Nanobody design against a Pseudomonas DUF3077 domain-containing protein

Target sequence: MNTLSQVFTQPSTFGQTTSGAPLYSVQAGLPLSEVLEQVAINLDNAAVLCAETVDADLQTGRSMNQIIAQLVEASRGLIDAALDGCNHPGHLLDEVL

Starting nanobody, numbered sequentially along the chain: QVQLVESGGGLVQAGGSLRLSCAASGFTNSLRTDRWYRQAPGKEREWVAAIIVGIGFTYYADSVKGRFTISRDNAKNTVYLQMNSLKPEDTAVYYCNVVEYYSIYDPIHYWGQGTQVTVSA

Folding the sequences together gives this model.
Amino acid sequence: MNTLSQVFTQPSTFGQTTSGAPLYSVQAGLPLSEVLEQVAINLDNAAVLCAETVDADLQTGRSMNQIIAQLVEASRGLIDAALDGCNHPGHLLDEVL
Amino acid sequence: QVQLVESGGGLVQAGGSLRLSCAASGFTNSLRTDRWYRQAPGKEREWVAAIIVGIGFTYYADSVKGRFTISRDNAKNTVYLQMNSLKPEDTAVYYCNVVEYYSIYDPIHYWGQGTQVTVSA
């Protein structure tokens, strides 16, 4: 039995429109283990992109940096949603109102 | 055991096209970048193109942008270099290179034996 299997995300936003409105939201109710797997994939891809910037010209390197920034921002949003879920374990999905 | 086998080189007239292939085997993860390099006689080996396998992002050296396209067939684990509008200065031995990220701190490089491309004026 794994008590982490009872942790589910609470909503967390990331990204902004030009007017400052939130662009993306992490869904509530995602299992923690699936969130952590996606964060690991995102961070691995970001690391590969970082290594590839060494041989890139200026414009390509800027494009890689934009992708890295998006992966990091999404990963932070996923982590924030999971951390909020850790502070409210099981409550959102198990409670009938 | 990692193996890289290049093919598709040859002699072509300027303005022509060739497609190089690199069949890869023995890789155990998807965290890798497939690349093409070339080396003309008397020159240093230079990078030509790359594709990041996990996200499919491609990028090119300035000298080949718009003329060369790197791609891959994931089912065959094969990377291609489509070379169009070839020029005599593209004459070189072309090498397949794979970087595998066995861990995020320990990249491993693999090289093919190369395939000759000769572009006649």
């Amino acid at each position: 039995m794994n008590t982490l299997s009872q942790v589910f995300t609470q909503p967390s936003t990331f990204g902004q429109t030009t007017s400052g409105a939130p662009l993306y939201s992490v869904q509530a109710g995602l299992p923690l283990s699936e969130v952590l797997e996606q964060v690991a994939i995102n961070l691995d891809n970001a690391a590969v992109l970082c290594a590839e910037t060494v041989d890139a010209d200026l414009q390509t390197g800027r494009s890689m940096n934009q992708i890295i920034a998006q992966l990091v921002e999404a990963s932070r949003g996923l982590i924030d949603a999971a951390l909020d879920g850790c502070n409210h374990p099981g409550h959102l999905l198990d409670e009938v109102l | 055991q990692v193996q890289l086998v290049e093919s598709g080189g040859g002699l072509v007239q300027a303005g022509g096209s060739l497609r190089l292939s690199c069949a890869a085997s023995g890789f155990t993860n998807s965290l890798r970048t497939d690349r093409w390099y070339r080396q003309a006689p008397g020159k240093e080996r230079e990078w030509v193109a790359a594709i990041i396998v996990g996200i499919g992002f491609t990028y090119y050296a300035d000298s080949v942008k718009g003329r060369f396209t790197i791609s891959r067939d994931n089912a065959k684990n094969t990377v291609y270099l489509q070379m169009n509008s070839l020029k005599p200065e593209d004459t070189a031995v072309y090498y397949c290179n794979v970087v595998e990220y066995y861990s995020i701190y320990d990249p491993i490089h693999y090289w093919g034996q190369g395939t000759q491309v000769t572009v006649s004026a």

All structures and effects described here were predicted by computation, not measured.

Trial 1 made the swap I55V in the nanobody's CDR2, where Ile55 lay against the target's Asn45 and Leu49. Predicted binding was stronger than for the starting design. Val55 kept those contacts, and the binder's Leu31 now reached the target's Val48, so the shorter side chain may have let the loops settle closer. This variant became the reference, the best design so far, on which later swaps were made.

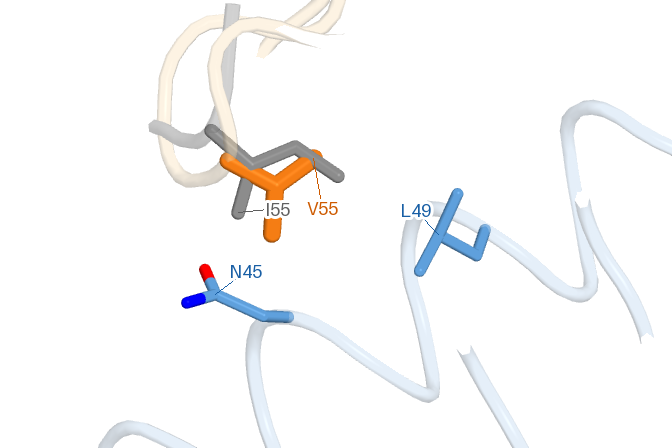
I55V beside target Asn45 and Leu49, with the old side chain in gray, the new one in orange and target residues in blue. These views use one predicted model apiece and draw its polar contacts as dashes; the text counts only contacts that most of the models share.

Trial 2 combined R32I/T33D/F57E. In CDR1, Arg32 had no lasting target contact, while Thr33 hydrogen-bonded to the target's Glu52. Phe57, in CDR2, rested on the target's Thr60, Ser63, Met64 and Ile67. Predicted binding was far weaker, and the complex could not be modelled reliably. An acid facing Glu52 and another on a largely nonpolar patch were both plausible causes.

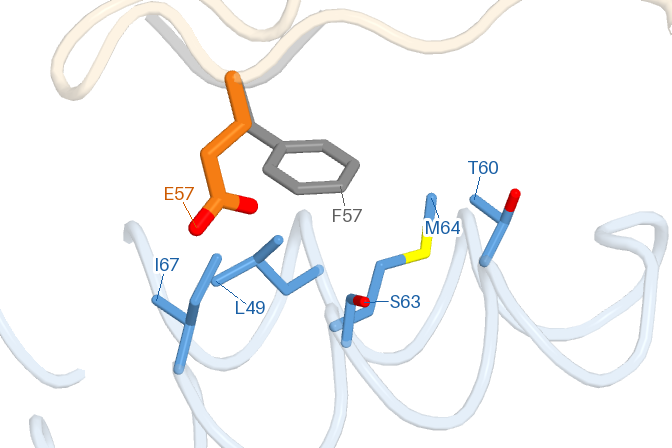
F57E, overlaid on the reference pose, with target Leu49, Thr60, Ser63, Met64 and Ile67.

Trial 3 tested G56S at a CDR2 position with no regular target contact. Predicted binding was essentially unchanged. Ser56 did not engage the target either, and the binder's Ile52 lost its contact with the target's Val48. The position seemed to tolerate a small side chain without benefit, and the swap was not kept.

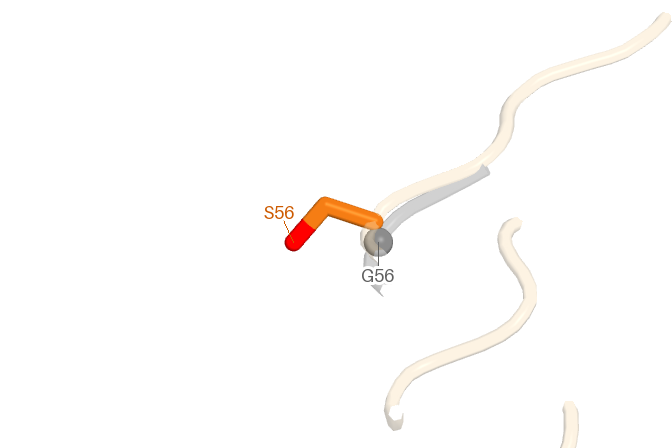
G56S, with no target residue near enough to draw.

Trial 4 brought together T33V/G54S/I104A. Thr33 bonded to the target's Glu52, Gly54 in CDR2 grazed its Asn45, and Ile104 in CDR3 covered its Ala47 and Ala51. The set was expected to reduce affinity, and the binder's placement became uncertain. Valine matches threonine in shape but lacks the hydroxyl, so a lost hydrogen bond may have contributed, as may a change in the loop at Gly54.

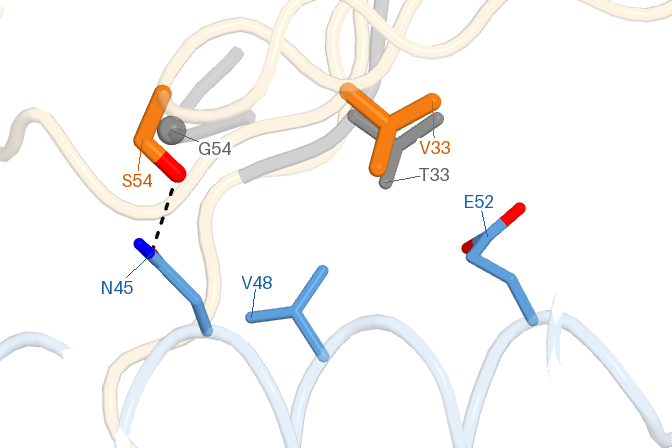
T33V and G54S near target Asn45, Val48 and Glu52.

Trial 5 applied L31G/R32K/F57K. Leu31 in CDR1 touched the target's Asp44 and Val48, Arg32 had no steady partner, and Phe57 covered the patch around Met64. Predicted binding was much weaker, with no dependable binding geometry. Glycine removed the side chain at 31 and lysine put a charge in place of the ring at 57, either of which could have cost nonpolar packing.

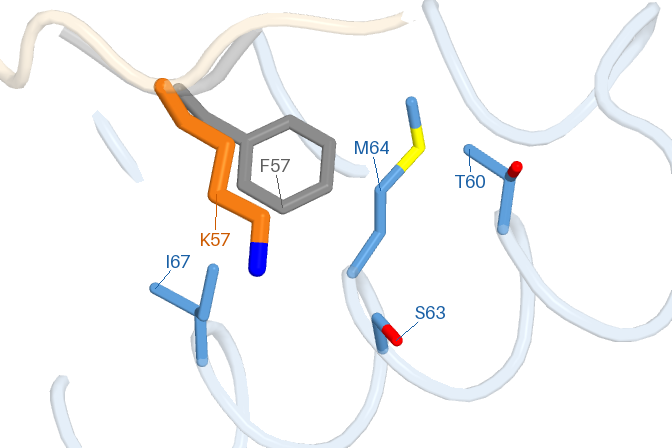
F57K, superimposed on the reference pose, with target Thr60, Ser63, Met64 and Ile67.

Trial 6 used R35K/F57W/I104V. Arg35 in CDR1 formed a salt bridge with the target's Glu52, Phe57 sat on the Met64 patch, and Ile104 met Ala47 and Ala51. These swaps were expected to reduce affinity sharply, and no trustworthy complex emerged. Each preserved its chemical class, which suggested that shape mattered too: lysine lacks arginine's broad hydrogen-bonding head, and tryptophan needs more room than phenylalanine.

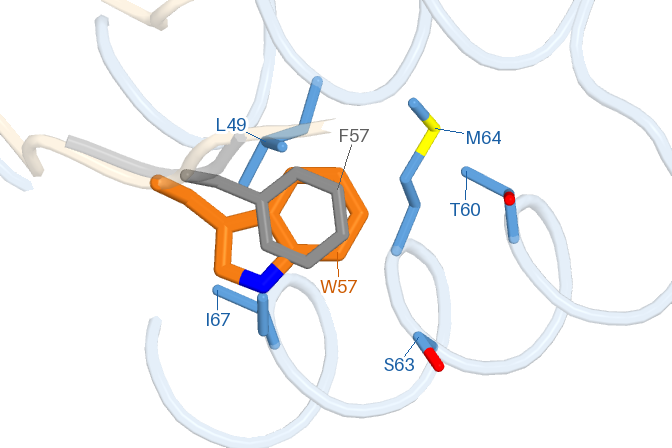
F57W among target Leu49, Thr60, Ser63, Met64 and Ile67.

Trial 7 introduced G54S/I104Q/H109Q. Gly54 skimmed the target's Asn45, Ile104 lay over its Ala47 and Ala51, and His109 in CDR3 made no steady contact. Predicted binding was weaker, and the docking was unresolved. G54S was shared with trial 4, which cast suspicion on it, although a polar glutamine over the alanines might also have been unfavorable.

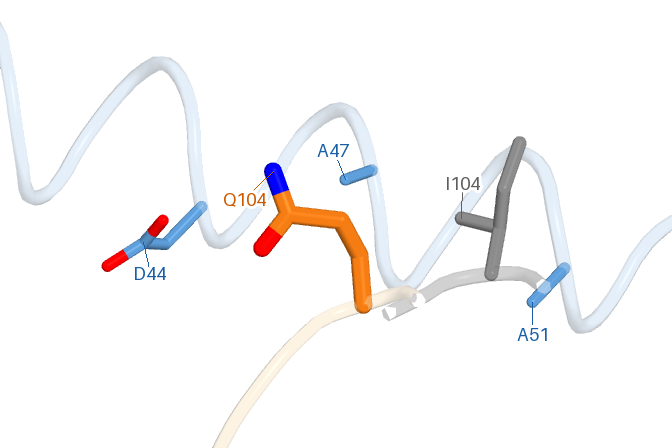
I104Q near target Asp44, Ala47 and Ala51.

Trial 8 made the single swap G54K, again at the glycine that brushed the target's Asn45. Predicted binding was far weaker, and the model gave no convincing placement. Here the loss belonged to one swap. Together with the serine variants, it suggested that position 54 had little room for a side chain or needed a backbone conformation that glycine adopts most easily.

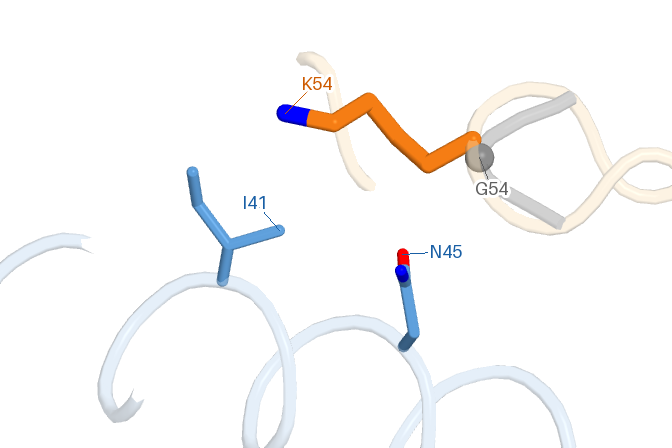
G54K next to target Ile41 and Asn45.

Trial 9 tried D34M/V55I/I104M. Asp34 in CDR1 had no consistent target contact, Val55 met the target's Asn45 and Leu49, and Ile104 met Ala47 and Ala51. The combination was expected to reduce affinity, and its binding mode was unclear. Restoring Ile55 reversed the gain of trial 1, but the starting design had docked with that residue, so one or both methionines probably contributed as well.

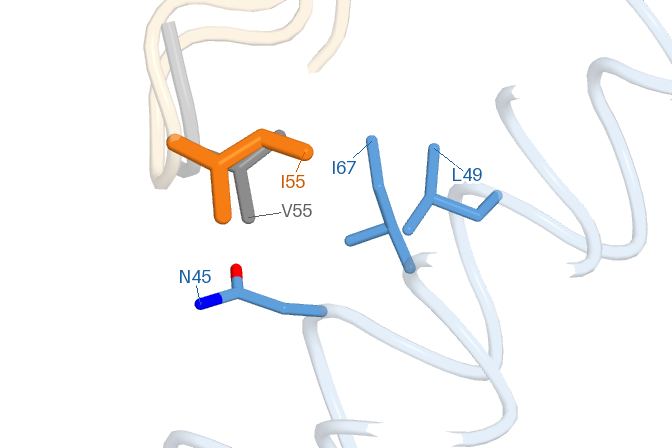
V55I with target Asn45, Leu49 and Ile67.

Trial 10 combined R35W/I52K/Y59F. The binder's Arg35 paired with the target's Glu52, and its Ile52 in CDR2 pressed against Val48, Leu49 and Glu52. Tyr59, also in CDR2, hydrogen-bonded to Glu52 and leaned on Thr60 and Met64. Predicted binding was much weaker, without a reliable pose. The swaps stripped away polar partners of Glu52 and put a charge against nonpolar residues, and these effects could not be separated.

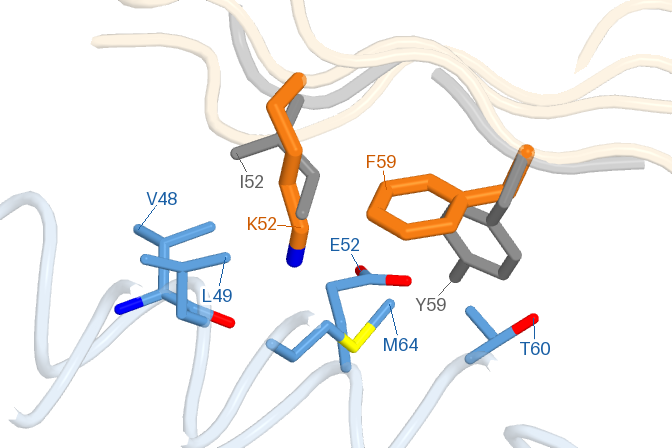
I52K and Y59F, placed on the reference pose, with target Val48, Leu49, Glu52, Thr60 and Met64.

Trial 11 made L31N/R32K/Y59W. Leu31 touched the target's Asp44 and Val48, Arg32 had no regular contact, and Tyr59 bonded to Glu52 while resting on Thr60 and Met64. The set was expected to enhance affinity and became the reference. Asn31 kept leucine's contacts, and Lys32 remained unengaged. Trp59 lost the hydrogen bond but lay against Glu52, Thr60 and Met64. A close approach between like charges, the binder's framework Asp62 and the target's Asp57, also disappeared. Broader aromatic packing and reduced repulsion were plausible explanations, though no swap was tested alone.

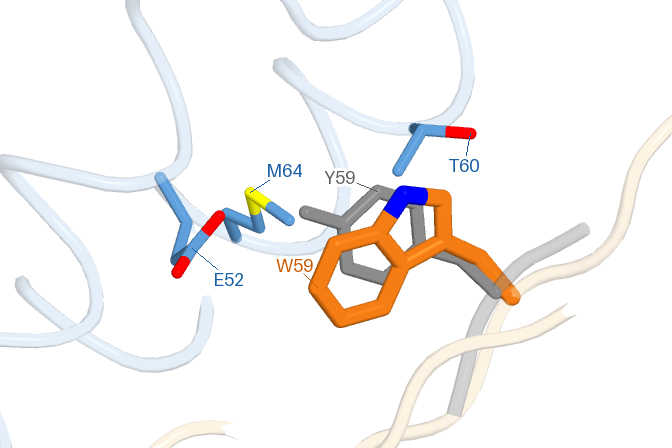
Y59W against target Glu52, Thr60 and Met64.

Trial 12 applied R35N/I52S/V55L. Arg35 supplied the salt bridge to the target's Glu52, the binder's Ile52 contacted Val48, Leu49 and Glu52, and Val55 touched Asn45 and Leu49. Predicted binding was far weaker, and the model did not settle on an arrangement. Neutral asparagine could not replace the charge pair, and serine offered much less nonpolar surface than isoleucine. Leucine may also have crowded position 55.

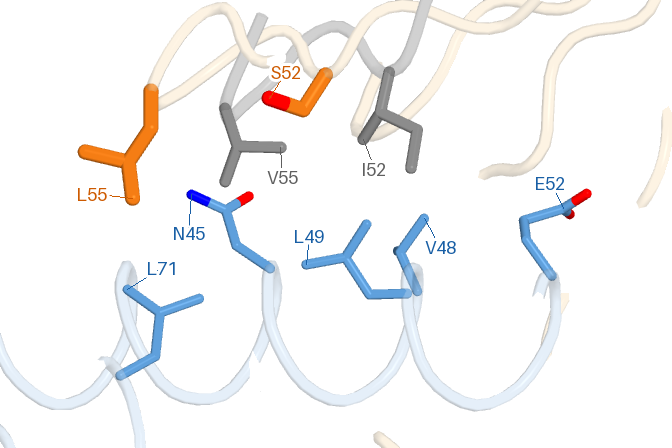
V55L and I52S with target Asn45, Val48, Leu49, Glu52 and Leu71.

Trial 13 tested I104A alone, shortening the side chain that covered the target's Ala47 and Ala51. Predicted binding stayed about level, and the reference was retained. Ala104 no longer held contact with the target, while the binder's Asn31 gained a hydrogen bond to Asp44. Either the packing at 104 mattered little or the new bond offset its loss. This pointed toward T33V or G54S as the problem in trial 4, although that design had lacked Asn31.

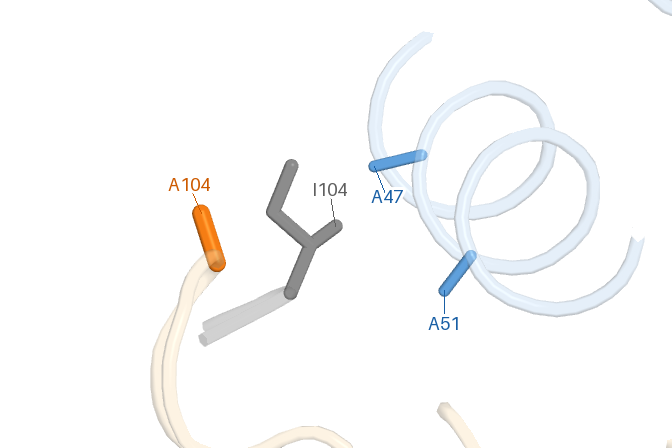
I104A opposite target Ala47 and Ala51.

Trial 14 introduced R35F/V55F/I104M, replacing the binder residues that met the target's Glu52, its Asn45 and Leu49, and its Ala47 and Ala51, respectively. The swaps were expected to reduce affinity greatly, and the pose was too uncertain to interpret. Likely reasons were the missing salt bridge and a bulky ring at a position where valine had outperformed isoleucine.

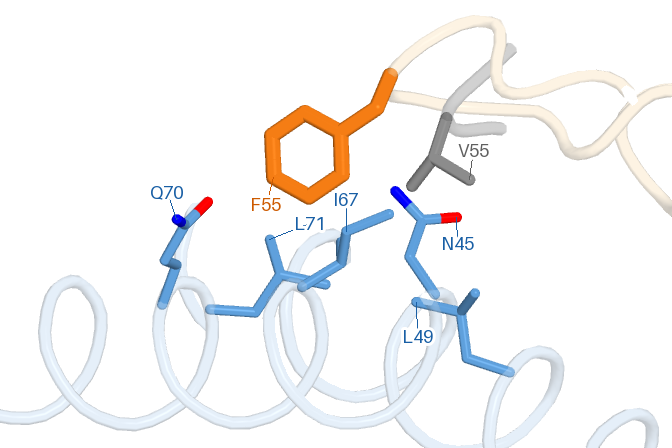
V55F, mapped onto the reference pose, with target Asn45, Leu49, Ile67, Gln70 and Leu71.

Trial 15 used T33R/R35E/F57G. Thr33 and Arg35 both engaged the target's Glu52, and Phe57 covered the Met64 patch. Predicted binding was much weaker, with no credible docked structure. Glu35 would be expected to repel Glu52, and glycine would leave the patch bare. Supplying an arginine at 33 did not rescue the combination.

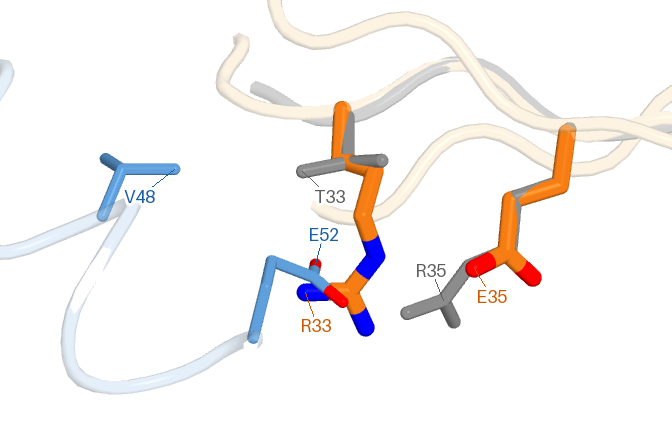
T33R and R35E, overlaid on the reference pose, with target Val48 and Glu52.

Trial 16 combined F57S/Y101V/I104V. Phe57 lay on the Met64 patch and Ile104 on Ala47 and Ala51, while Tyr101 in CDR3 contacted the target's Val48 and Ala51 and hydrogen-bonded to Glu52. This set was expected to reduce affinity severely, and the binder could not be placed with confidence. Since even alanine had been tolerated at 104, losing one or both aromatic residues was the likelier cause.

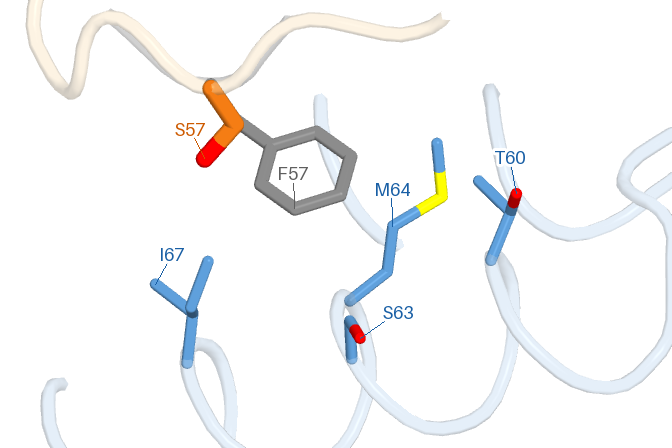
F57S, superimposed on the reference pose, with target Thr60, Ser63, Met64 and Ile67.

Trial 17 made N29S/Y102R/H109Q, at one CDR1 and two CDR3 positions, none in steady contact with the target. Predicted binding was stronger, and the swaps were kept. The new residues made no steady contacts either, so contacts did not explain the gain. Altered loop conformation or added positive charge toward an acidic target were possible but untested reasons.

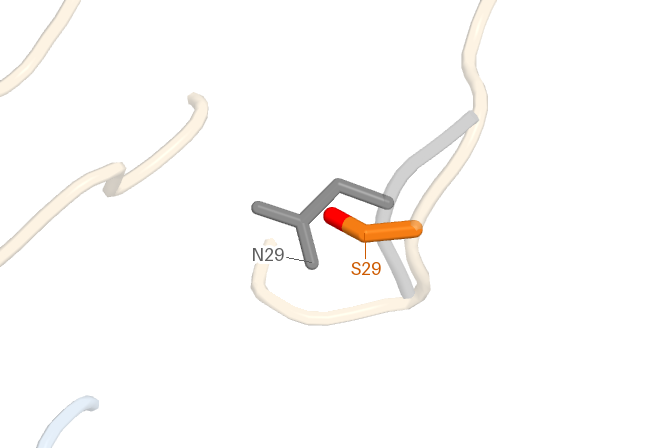
N29S, with no target residue close enough to show.

That variant was the best overall, carrying N29S/L31N/R32K/I55V/Y59W/Y102R/H109Q. Its predicted binding was far stronger than the starting design's, though the modelled interface was only moderately confident.

Final sequence: QVQLVESGGGLVQAGGSLRLSCAASGFTSSNKTDRWYRQAPGKEREWVAAIIVGVGFTWYADSVKGRFTISRDNAKNTVYLQMNSLKPEDTAVYYCNVVEYRSIYDPIQYWGQGTQVTVSA

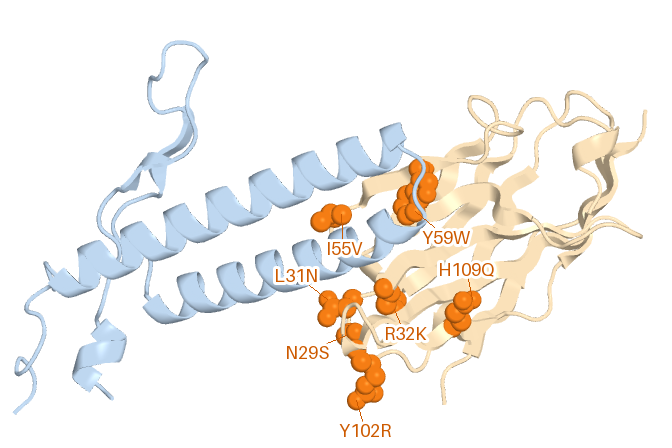
The final complex, with the target in pale blue, the binder in pale orange and side chains that differ from the start as orange spheres.

The predictions favored a binder that surrounded the target's Glu52 with a salt bridge from Arg35 and hydrogen bonds from Thr33 and Tyr101, while covering the helical surface around it. That meant compact aliphatic residues, Ile52 and Val55, over the target's Asn45, Val48 and Leu49, and aromatic rings elsewhere: Tyr101 on Val48 and Ala51, Phe57 on Thr60, Ser63, Met64 and Ile67, and Trp59 on Glu52, Thr60 and Met64. Asn31 suited the edge by the target's Asp44, and Ile104 could be shortened to alanine at little predicted cost.

The predictions disfavored replacing the binder's Gly54, enlarging Val55, placing acids near the target's Glu52 and putting charges on its nonpolar patches. Every variant that altered Arg35 or Phe57, even conservatively, had far weaker predicted binding. Those positions, like Thr33, Ile52 and Tyr101, were only ever changed alongside others, so their individual importance remained an inference.